The target is an archaeal TATA-box-binding protein, possibly just one domain of it: MKRINFRIENIVASANLGMELDLYTLGKKLANVEYEPEQFPGAILKLRNPRASLLLFKNGKIICTGCRTEKEVRKAINQAVAILRKAQKK

The starting binder is a nanobody (VHH): QVQLQESGGGLVQAGGSLRLSCAASGNSSELYFIGWYRQAPGKEREFVAGIFFQITYEADSVKGRFTISRDNAKNTVYLQMNSLKPEDTAVYYCAAFNFFTAKPYWGQGTQVTVSS

Computed backbone of the complex, before any changes:
Amino acid sequence: MKRINFRIENIVASANLGMELDLYTLGKKLANVEYEPEQFPGAILKLRNPRASLLLFKNGKIICTGCRTEKEVRKAINQAVAILRKAQKK
Amino acid sequence: QVQLQESGGGLVQAGGSLRLSCAASGNSSELYFIGWYRQAPGKEREFVAGIFFQITYEADSVKGRFTISRDNAKNTVYLQMNSLKPEDTAVYYCAAFNFFTAKPYWGQGTQVTVSS
Repeated sequence: MKRINFRIENIVASANLGMELDLYTLGKKLANVEYEPEQFPGAILKLRNPRASLLLFKNGKIICTGCRTEKEVRKAINQAVAILRKAQKK
Repeated sequence: QVQLQESGGGLVQAGGSLRLSCAASGNSSELYFIGWYRQAPGKEREFVAGIFFQITYEADSVKGRFTISRDNAKNTVYLQMNSLKPEDTAVYYCAAFNFFTAKPYWGQGTQVTVSS
């Protein structure tokens, strides 16, 4: 049987953090968060290890892009949750 | 690149319904966040609703009344507008956001007028 070779180039995953996100404050506090609401209603959090871009919405929904394995997706989301929880504590 | 054409605007009475369409052309249009924005005369443009794959987000001002959906076979995003109010009167724009460039691409707009 002849196999078709393929490569996963990108995994798009979503999650709901169950909490509201203050995108304005996150964009001001965190150097790796971009928030331009006139162009995009969410904020963009960029991670380096694993390399990922996470779209953050005010209602706590997030979209993780740029990972190539499920393990990387889990690491990226866990990392983002830790960052966001810390930044939103008083 | 993606190109966007809005349609489906018009005059409708308050309490009525209207469905806007945003036809996207170009390869891999489903890889963009597609959003609807509106601008009333003398006001700033505001976000209405958006969709990326199966993930949707509606602005608080329209939540429960407007629903965004996508037909990937037609490369078309729909905005179903129910329970329309005069304050929904605006030009509605479709926009595509490319995460790599962080810049939206705008359609030409379609007028929605809600009369009492």

Residues are numbered sequentially along each chain, without an antibody numbering scheme. The site on the target spans a set of strands, bearing Ser14, Ile44, Leu55, Phe57, Lys61, Ile63 and Thr65, and loops bearing Asn10, Val12 and the stretch from Pro37 to Pro41. The binder initially meets it mostly with phenylalanines from its three binding loops, CDR1, CDR2 and CDR3. All structures and changes in binding described here are computer predictions, not laboratory measurements. Each candidate edits the binder and is compared with the reference, the best design up to that point.

The first candidate pairs F33W in CDR1 with F52V in CDR2. Phe33 rests on target Phe40, Pro41 and Phe57, and Phe52 on target Val12 and Ile63. The pair is computed to be neutral, so the reference stays. Trp33 keeps the same partners, while the shorter Val52 reaches only Ile63. A gain at one position could be masking a loss at the other.

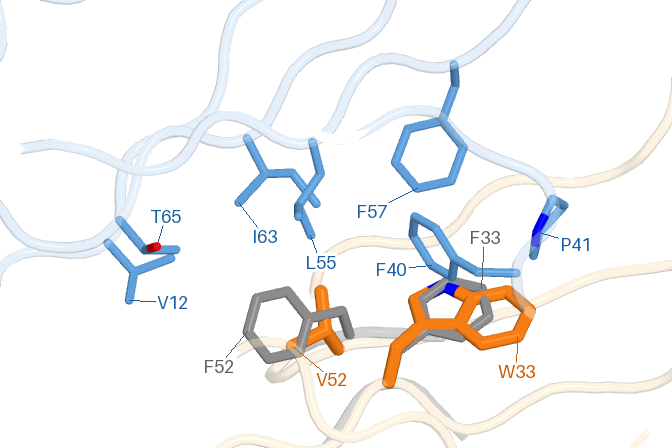
F33W and F52V near target Val12, Phe40, Pro41, Phe57 and Ile63, with old side chains in gray, new ones in orange and target residues in blue. Throughout, dashed lines are the polar contacts of just the one model drawn; some don't hold up in repeat predictions, and the text doesn't count them.

Next comes F53L, at a CDR2 phenylalanine that leans on target Val12. Predicted binding is essentially unchanged, and the edit is set aside. Leucine only grazes Val12, which suggests that the ring's contact contributes little.

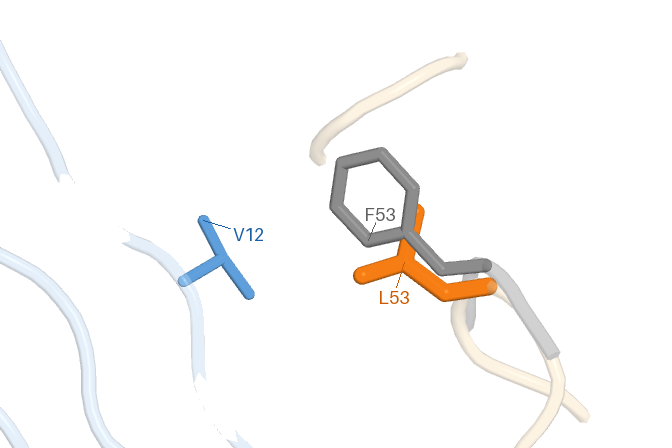
F53L beside target Val12.

Y57D replaces a CDR2 tyrosine lying against target Phe57 and Asn59. This too comes out neutral in the calculation and is not kept. Asp57 still meets Phe57, and the binder's framework Tyr37 gains hydrogen bonds to the backbone of target Pro37 and Phe40. Losses elsewhere, including binder Thr56's backbone hydrogen bond to target Lys61, may offset that.

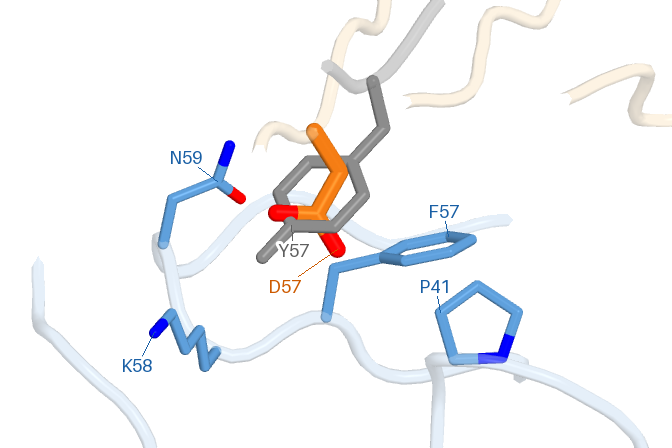
Y57D with target Phe57, Lys58 and Asn59.

F33W is now tried alone, enlarging the ring that sits on target Phe40, Pro41 and Phe57. The edit is computed to be favorable and enters the reference. The partners are the same, so the broader indole probably covers this hydrophobic patch more fully. In hindsight, F52V seems to have cancelled that benefit in the first candidate.

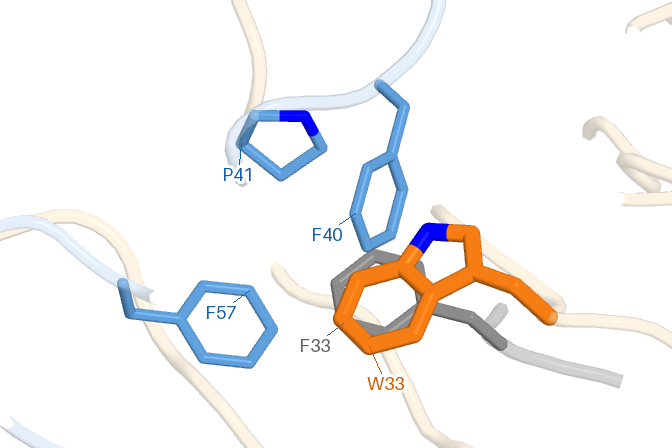
F33W against target Phe40, Pro41 and Phe57.

In CDR3, F97R changes a residue that, in the current reference, touches target Gln39. The model finds no real difference, and Phe97 remains. Arg97 forms a salt bridge with target Glu34, and binder Phe100 settles against target Thr65 and Gly66. Exposed salt bridges often yield little, because both charges give up contact with water to form them.

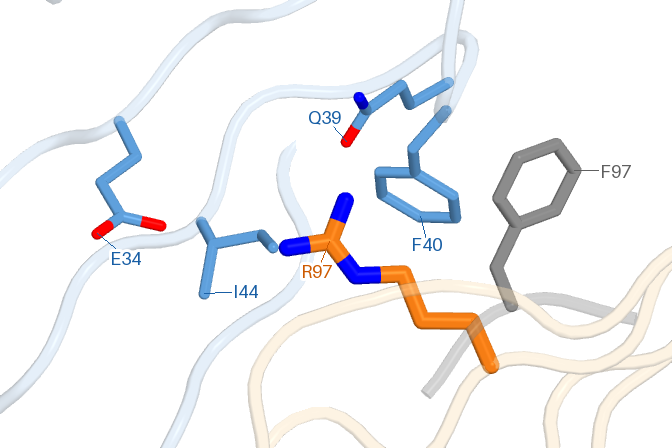
F97R among target Glu34, Gln39, Phe40 and Ile44.

The next candidate combines F97K and F99L, removing the rings that contact target Gln39 (from Phe97) and target Phe40, Ile44 and Leu55 (from Phe99). Together they are computed to be favorable, and both carry forward. Lys97 brushes Glu34, Gln39 and Ile44, Leu99 keeps only Leu55, and binder Pro104 comes to rest on Gln39. The thinner contacts do not explain the gain, and neither edit can be credited alone.

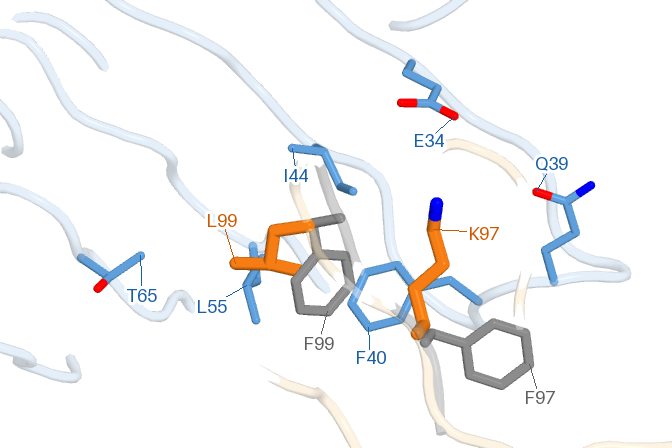
F97K and F99L with target Glu34, Gln39, Phe40, Ile44 and Leu55.

F52I, Y57D and A102L arrive together. Beforehand, Phe52 covers target Val12, Leu55, Ile63 and Thr65, Tyr57 touches target Phe57, and Ala102 in CDR3 makes a backbone hydrogen bond to target Gln39. The computed effect is favorable, making this the new reference. The binder shifts its pose: Ile52 sits on Phe57 and Ile63, Leu102 reaches target Ile44, and Asp57 skims target Lys58. Binder Tyr37 moves its hydrogen bond from the backbone of Gln39 to that of target Pro37. Aliphatic side chains may suit these hydrophobic strands in the new pose, though the edits cannot be separated.

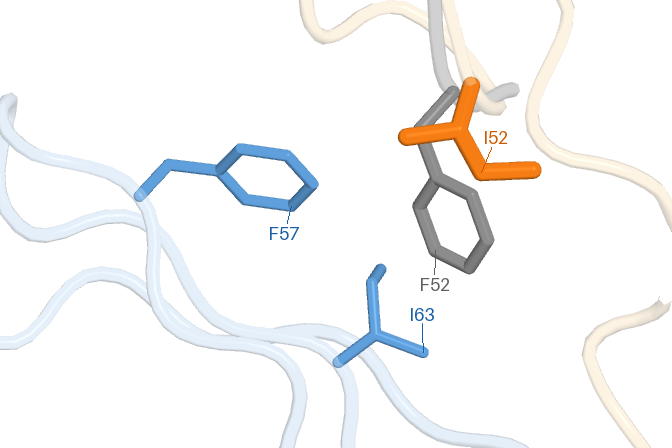
F52I near target Phe57 and Ile63, with the old binder laid onto the new pose.

I55D puts a negative charge in CDR2, where isoleucine lies against target Lys61 and Ile63. It is computed to be favorable and is adopted. Asp55 gives up Ile63 but stays against Lys61 and forms a salt bridge with it, the likeliest source of the gain. Elsewhere, binder Tyr37, Leu102 and Trp106 pick up target Pro41, Leu55 and Gln39, respectively.

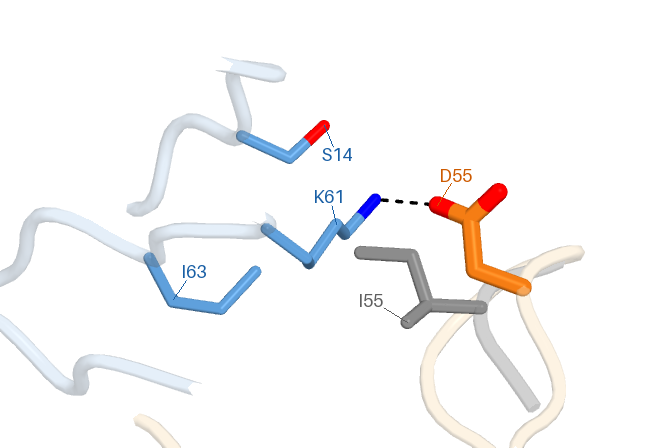
I55D beside target Ser14, Lys61 and Ile63.

Another candidate introduces isoleucines through T56I, F100I and L102I. Thr56 has no consistent partner, Phe100 lies on target Asn10 and Val12, and Leu102 on target Ile44 and Leu55. The set is computed to be strongly unfavorable and is dropped. Ile56 finds no partner either, Ile100 makes a backbone hydrogen bond to target Lys46, and Ile102 moves toward target Glu34, Glu36 and Phe40. Binder Leu99 trades its backbone hydrogen bond with target Thr65 for one with target Ser53. CDR3 appears to have slipped out of its seat, perhaps because side chains that branch near the backbone restrict its shape.

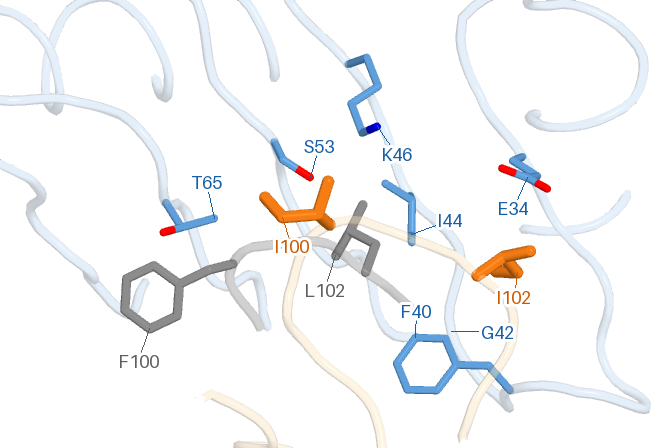
F100I and L102I near target Glu34, Phe40, Ile44 and Lys46, with the old binder laid onto the new pose.

W33M with L102V alters the tryptophan on target Phe40, Pro41 and Phe57 and the leucine on target Ile44 and Leu55. The prediction is strongly unfavorable, and the reference stands. The model cannot place this binder reliably, so there are no new contacts to interpret. Shrinking both hydrophobic side chains at once plausibly removes too much support.

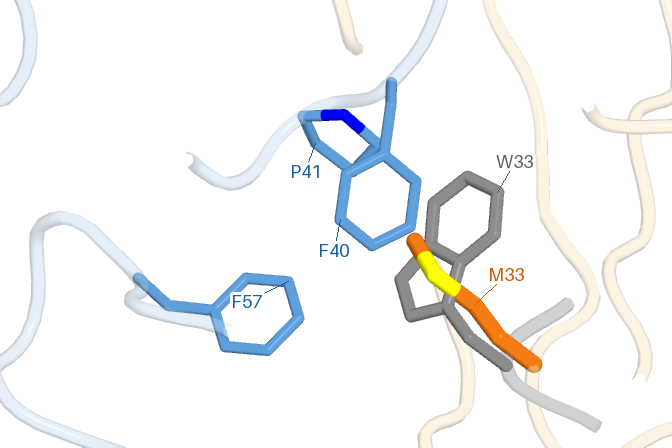
W33M with target Phe40, Pro41 and Phe57.

F100Y adds a hydroxyl to the ring resting on target Asn10 and Val12. Computed binding hardly moves, so phenylalanine stays. Tyr100 keeps both contacts, and its hydroxyl apparently adds nothing useful.

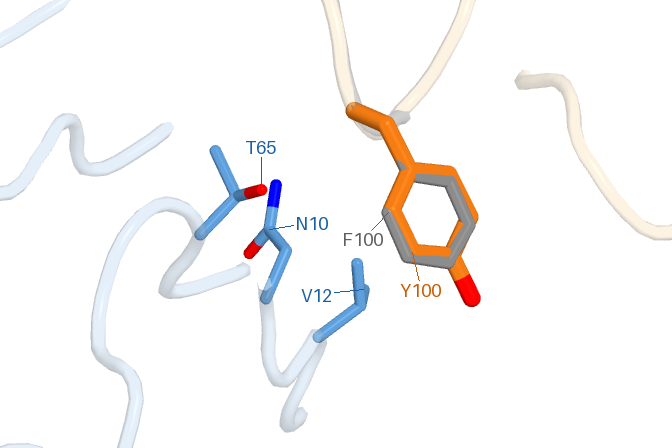
F100Y near target Asn10, Val12 and Thr65.

D57H changes an aspartate that now has no lasting contact with the target. The edit is computed to be unfavorable and is discarded. Yet His57 touches target Phe57 and Lys61, and binder Asp60 gains a salt bridge to target Lys58, so the contacts do not account for the result. One possibility is that negative charge helps near these lysines in the current pose, even without direct pairing.

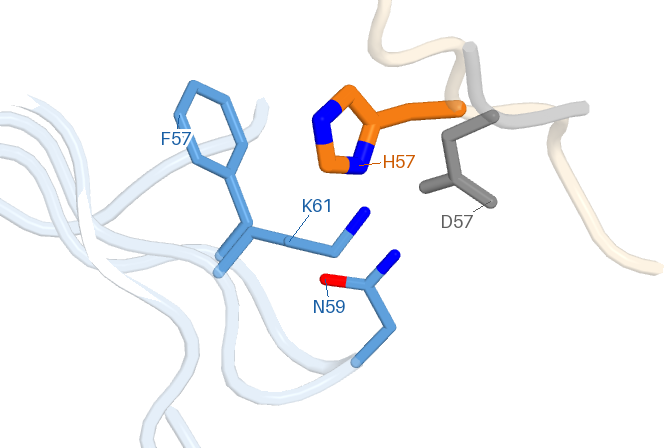
D57H near target Phe57, Asn59 and Lys61.

D57N and K97R are conservative swaps, made at that same unpartnered aspartate and at the lysine now lying against target Phe40. The calculation rates them unfavorable, and neither is kept. Asn57 has no regular partner and Arg97 stays on Phe40, leaving no visible cause. Loss of the charge at 57 would fit the histidine result, but the arginine could also be responsible.

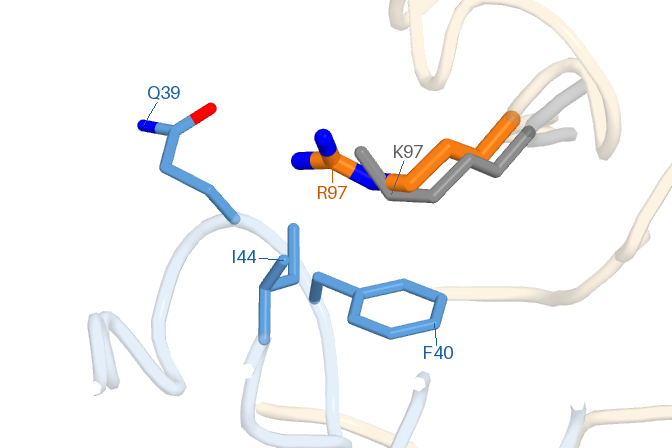
K97R among target Gln39, Phe40 and Ile44.

F53L returns, accompanied by P104N in CDR3. By now Phe53 contacts target Val12, Ser14 and Ile63, while Pro104 has no steady partner. This candidate is computed to be favorable and becomes the reference. Leu53 only grazes the ring's former partners, Asn104 brushes target Gln39, and binder Leu31 gains Val12. Meanwhile binder Trp33, Phe100 and Leu102 loosen from target Phe57, Val12 and Leu55, respectively. The contacts offer no clear explanation. F53L was neutral earlier, but in a different background, so the credit cannot simply go to P104N.

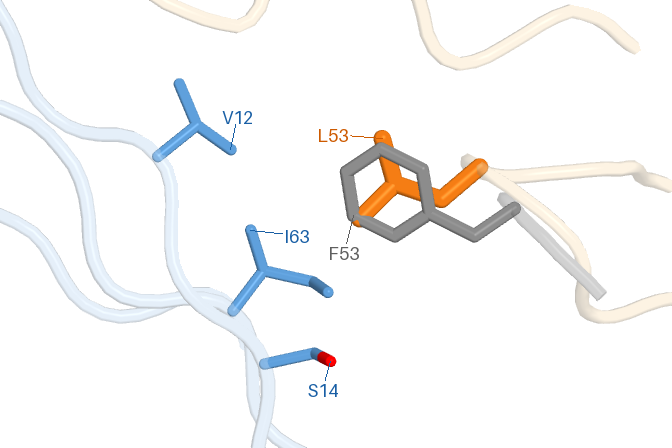
F53L beside target Val12, Ser14 and Ile63.

I52T and K97E make the residue on target Phe57 and Ile63 polar and reverse the charge of the one on target Phe40. The computed outcome is sharply unfavorable, and both are rejected. The new side chains keep those partners, but binder Leu31 leaves target Val12 and binder Leu99 loses its backbone hydrogen bond to target Thr65. Threonine may bury a hydroxyl against nonpolar residues, and glutamate may be repelled by target Glu34 and nearby acids.

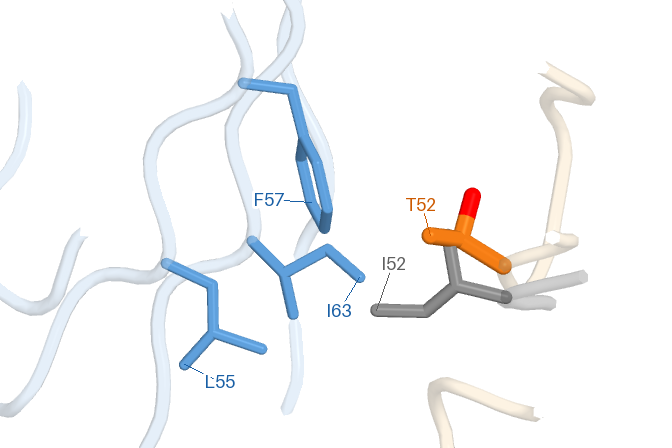
I52T near target Leu55, Phe57 and Ile63.

The following candidate makes K97I and F100P, where the lysine touches target Phe40 and the phenylalanine target Asn10. It is computed to be unfavorable, leaving the reference in place. Ile97 holds on to Phe40, but Pro100 makes only glancing contact with Asn10 and target Thr65. Losing the ring, stiffening CDR3 or removing the positive charge could each contribute.

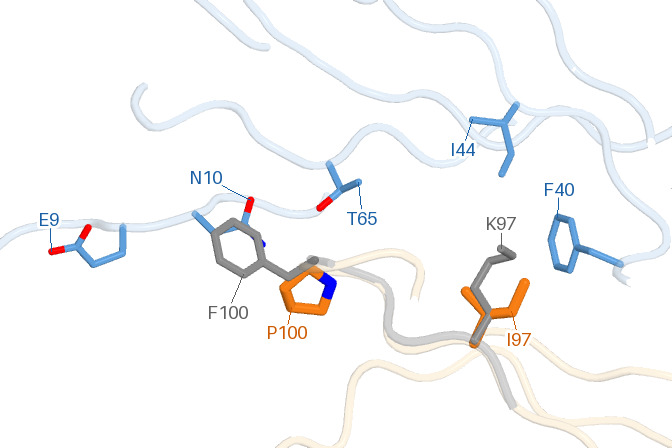
K97I and F100P with target Asn10, Phe40, Ile44 and Thr65.

W33V, L53Y and F100N span the three loops. Trp33 covers target Phe40 and Pro41, Leu53 lightly touches target Val12, Ser14 and Ile63, and Phe100 meets target Asn10. The combination is computed to be very unfavorable and goes no further. Val33 loses Pro41, Tyr53 engages no more closely than leucine, and Asn100 hydrogen-bonds to Asn10. That bond probably cannot repay the aromatic surface lost at 33 and 100.

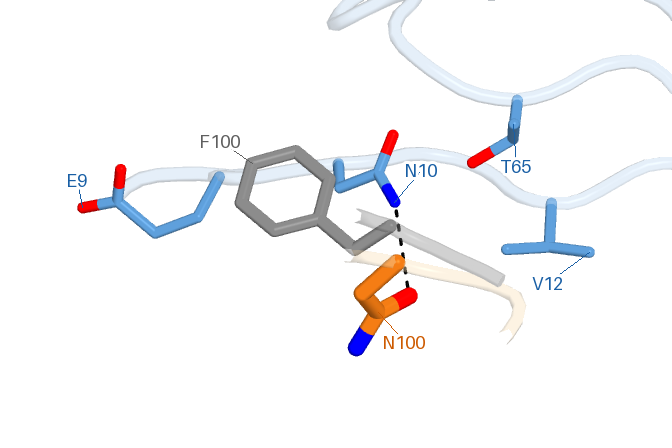
F100N near target Glu9, Asn10, Val12 and Thr65.

W33F restores the original ring over target Phe40 and Pro41, and comes with I34M at a neighboring position that has no regular target contact. The pair is computed to be unfavorable and is not retained. Phe33 keeps both partners and Met34 finds none, while binder Tyr37 loses Pro41. This agrees with the earlier preference for tryptophan, although I34M may share the cost.

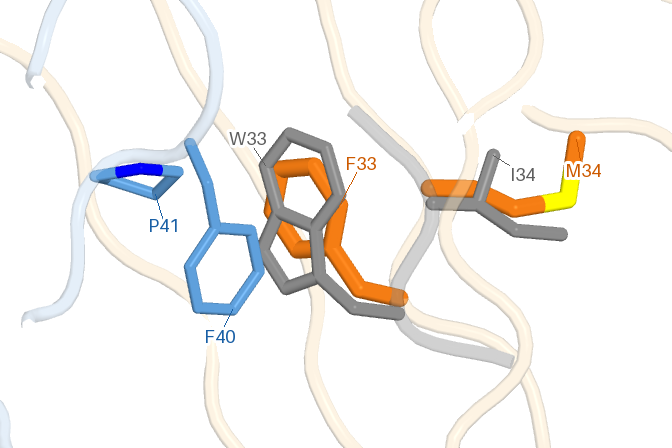
W33F and I34M with target Phe40 and Pro41.

L102W enlarges a leucine that now sits loosely among target Ile44, Lys46, Ser53, Leu55 and Thr65. The model judges it unfavorable, so leucine stays. Trp102 presses more firmly on Ile44, Ser53 and Leu55, but binder Leu99 loses its backbone hydrogen bond to Thr65 and binder Phe100 leaves target Asn10. The bulky ring seems to win its own contacts by displacing the rest of CDR3.

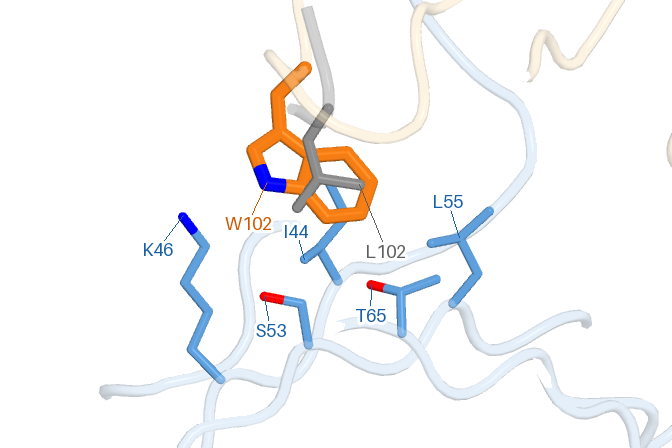
L102W among target Ile44, Lys46, Ser53, Leu55 and Thr65.

The best design overall is the reference established by F53L and P104N. It carries F33W, F52I, F53L, I55D, Y57D, F97K, F99L, A102L and P104N, and is computed to be far more favorable than the start, with a confidently predicted interface.

Its sequence is: QVQLQESGGGLVQAGGSLRLSCAASGNSSELYWIGWYRQAPGKEREFVAGIILQDTDEADSVKGRFTISRDNAKNTVYLQMNSLKPEDTAVYYCAAKNLFTLKNYWGQGTQVTVSS

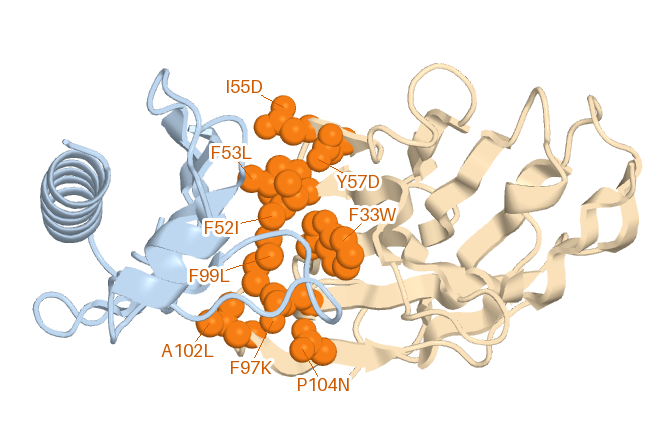
The final complex, with the target in pale blue, the binder in pale orange and side chains that differ from the start as orange spheres.

For this target, the predictions favor a broad aromatic side chain, tryptophan, at binder position 33 over target Phe40 and Pro41, and an acid at 55 to pair with target Lys61. Single edits support both choices. Framework residues also carry the modelled interface: binder Tyr37 and Arg45 hydrogen-bond to the backbone of the target's Pro37 to Phe40 loop, while binder Phe47 and Trp106 rest on target Pro41 and Gln39.

With less certainty, since many edits came in groups, the predictions favor hydrophobic isoleucine at binder position 52 against target Phe57 and Ile63, aspartate at 57, and lysine at 97 against target Phe40. They also favor an aromatic ring at 100 beside target Asn10, and leucines at 99 and 102, with the backbone of Leu99 bonded to target Thr65. They argue against shrinking 33, putting tryptophan at 102, and combinations that make 52 polar, make 97 acidic or strip the ring from 100. Extra contacts at one residue are not expected to help if they unseat CDR3.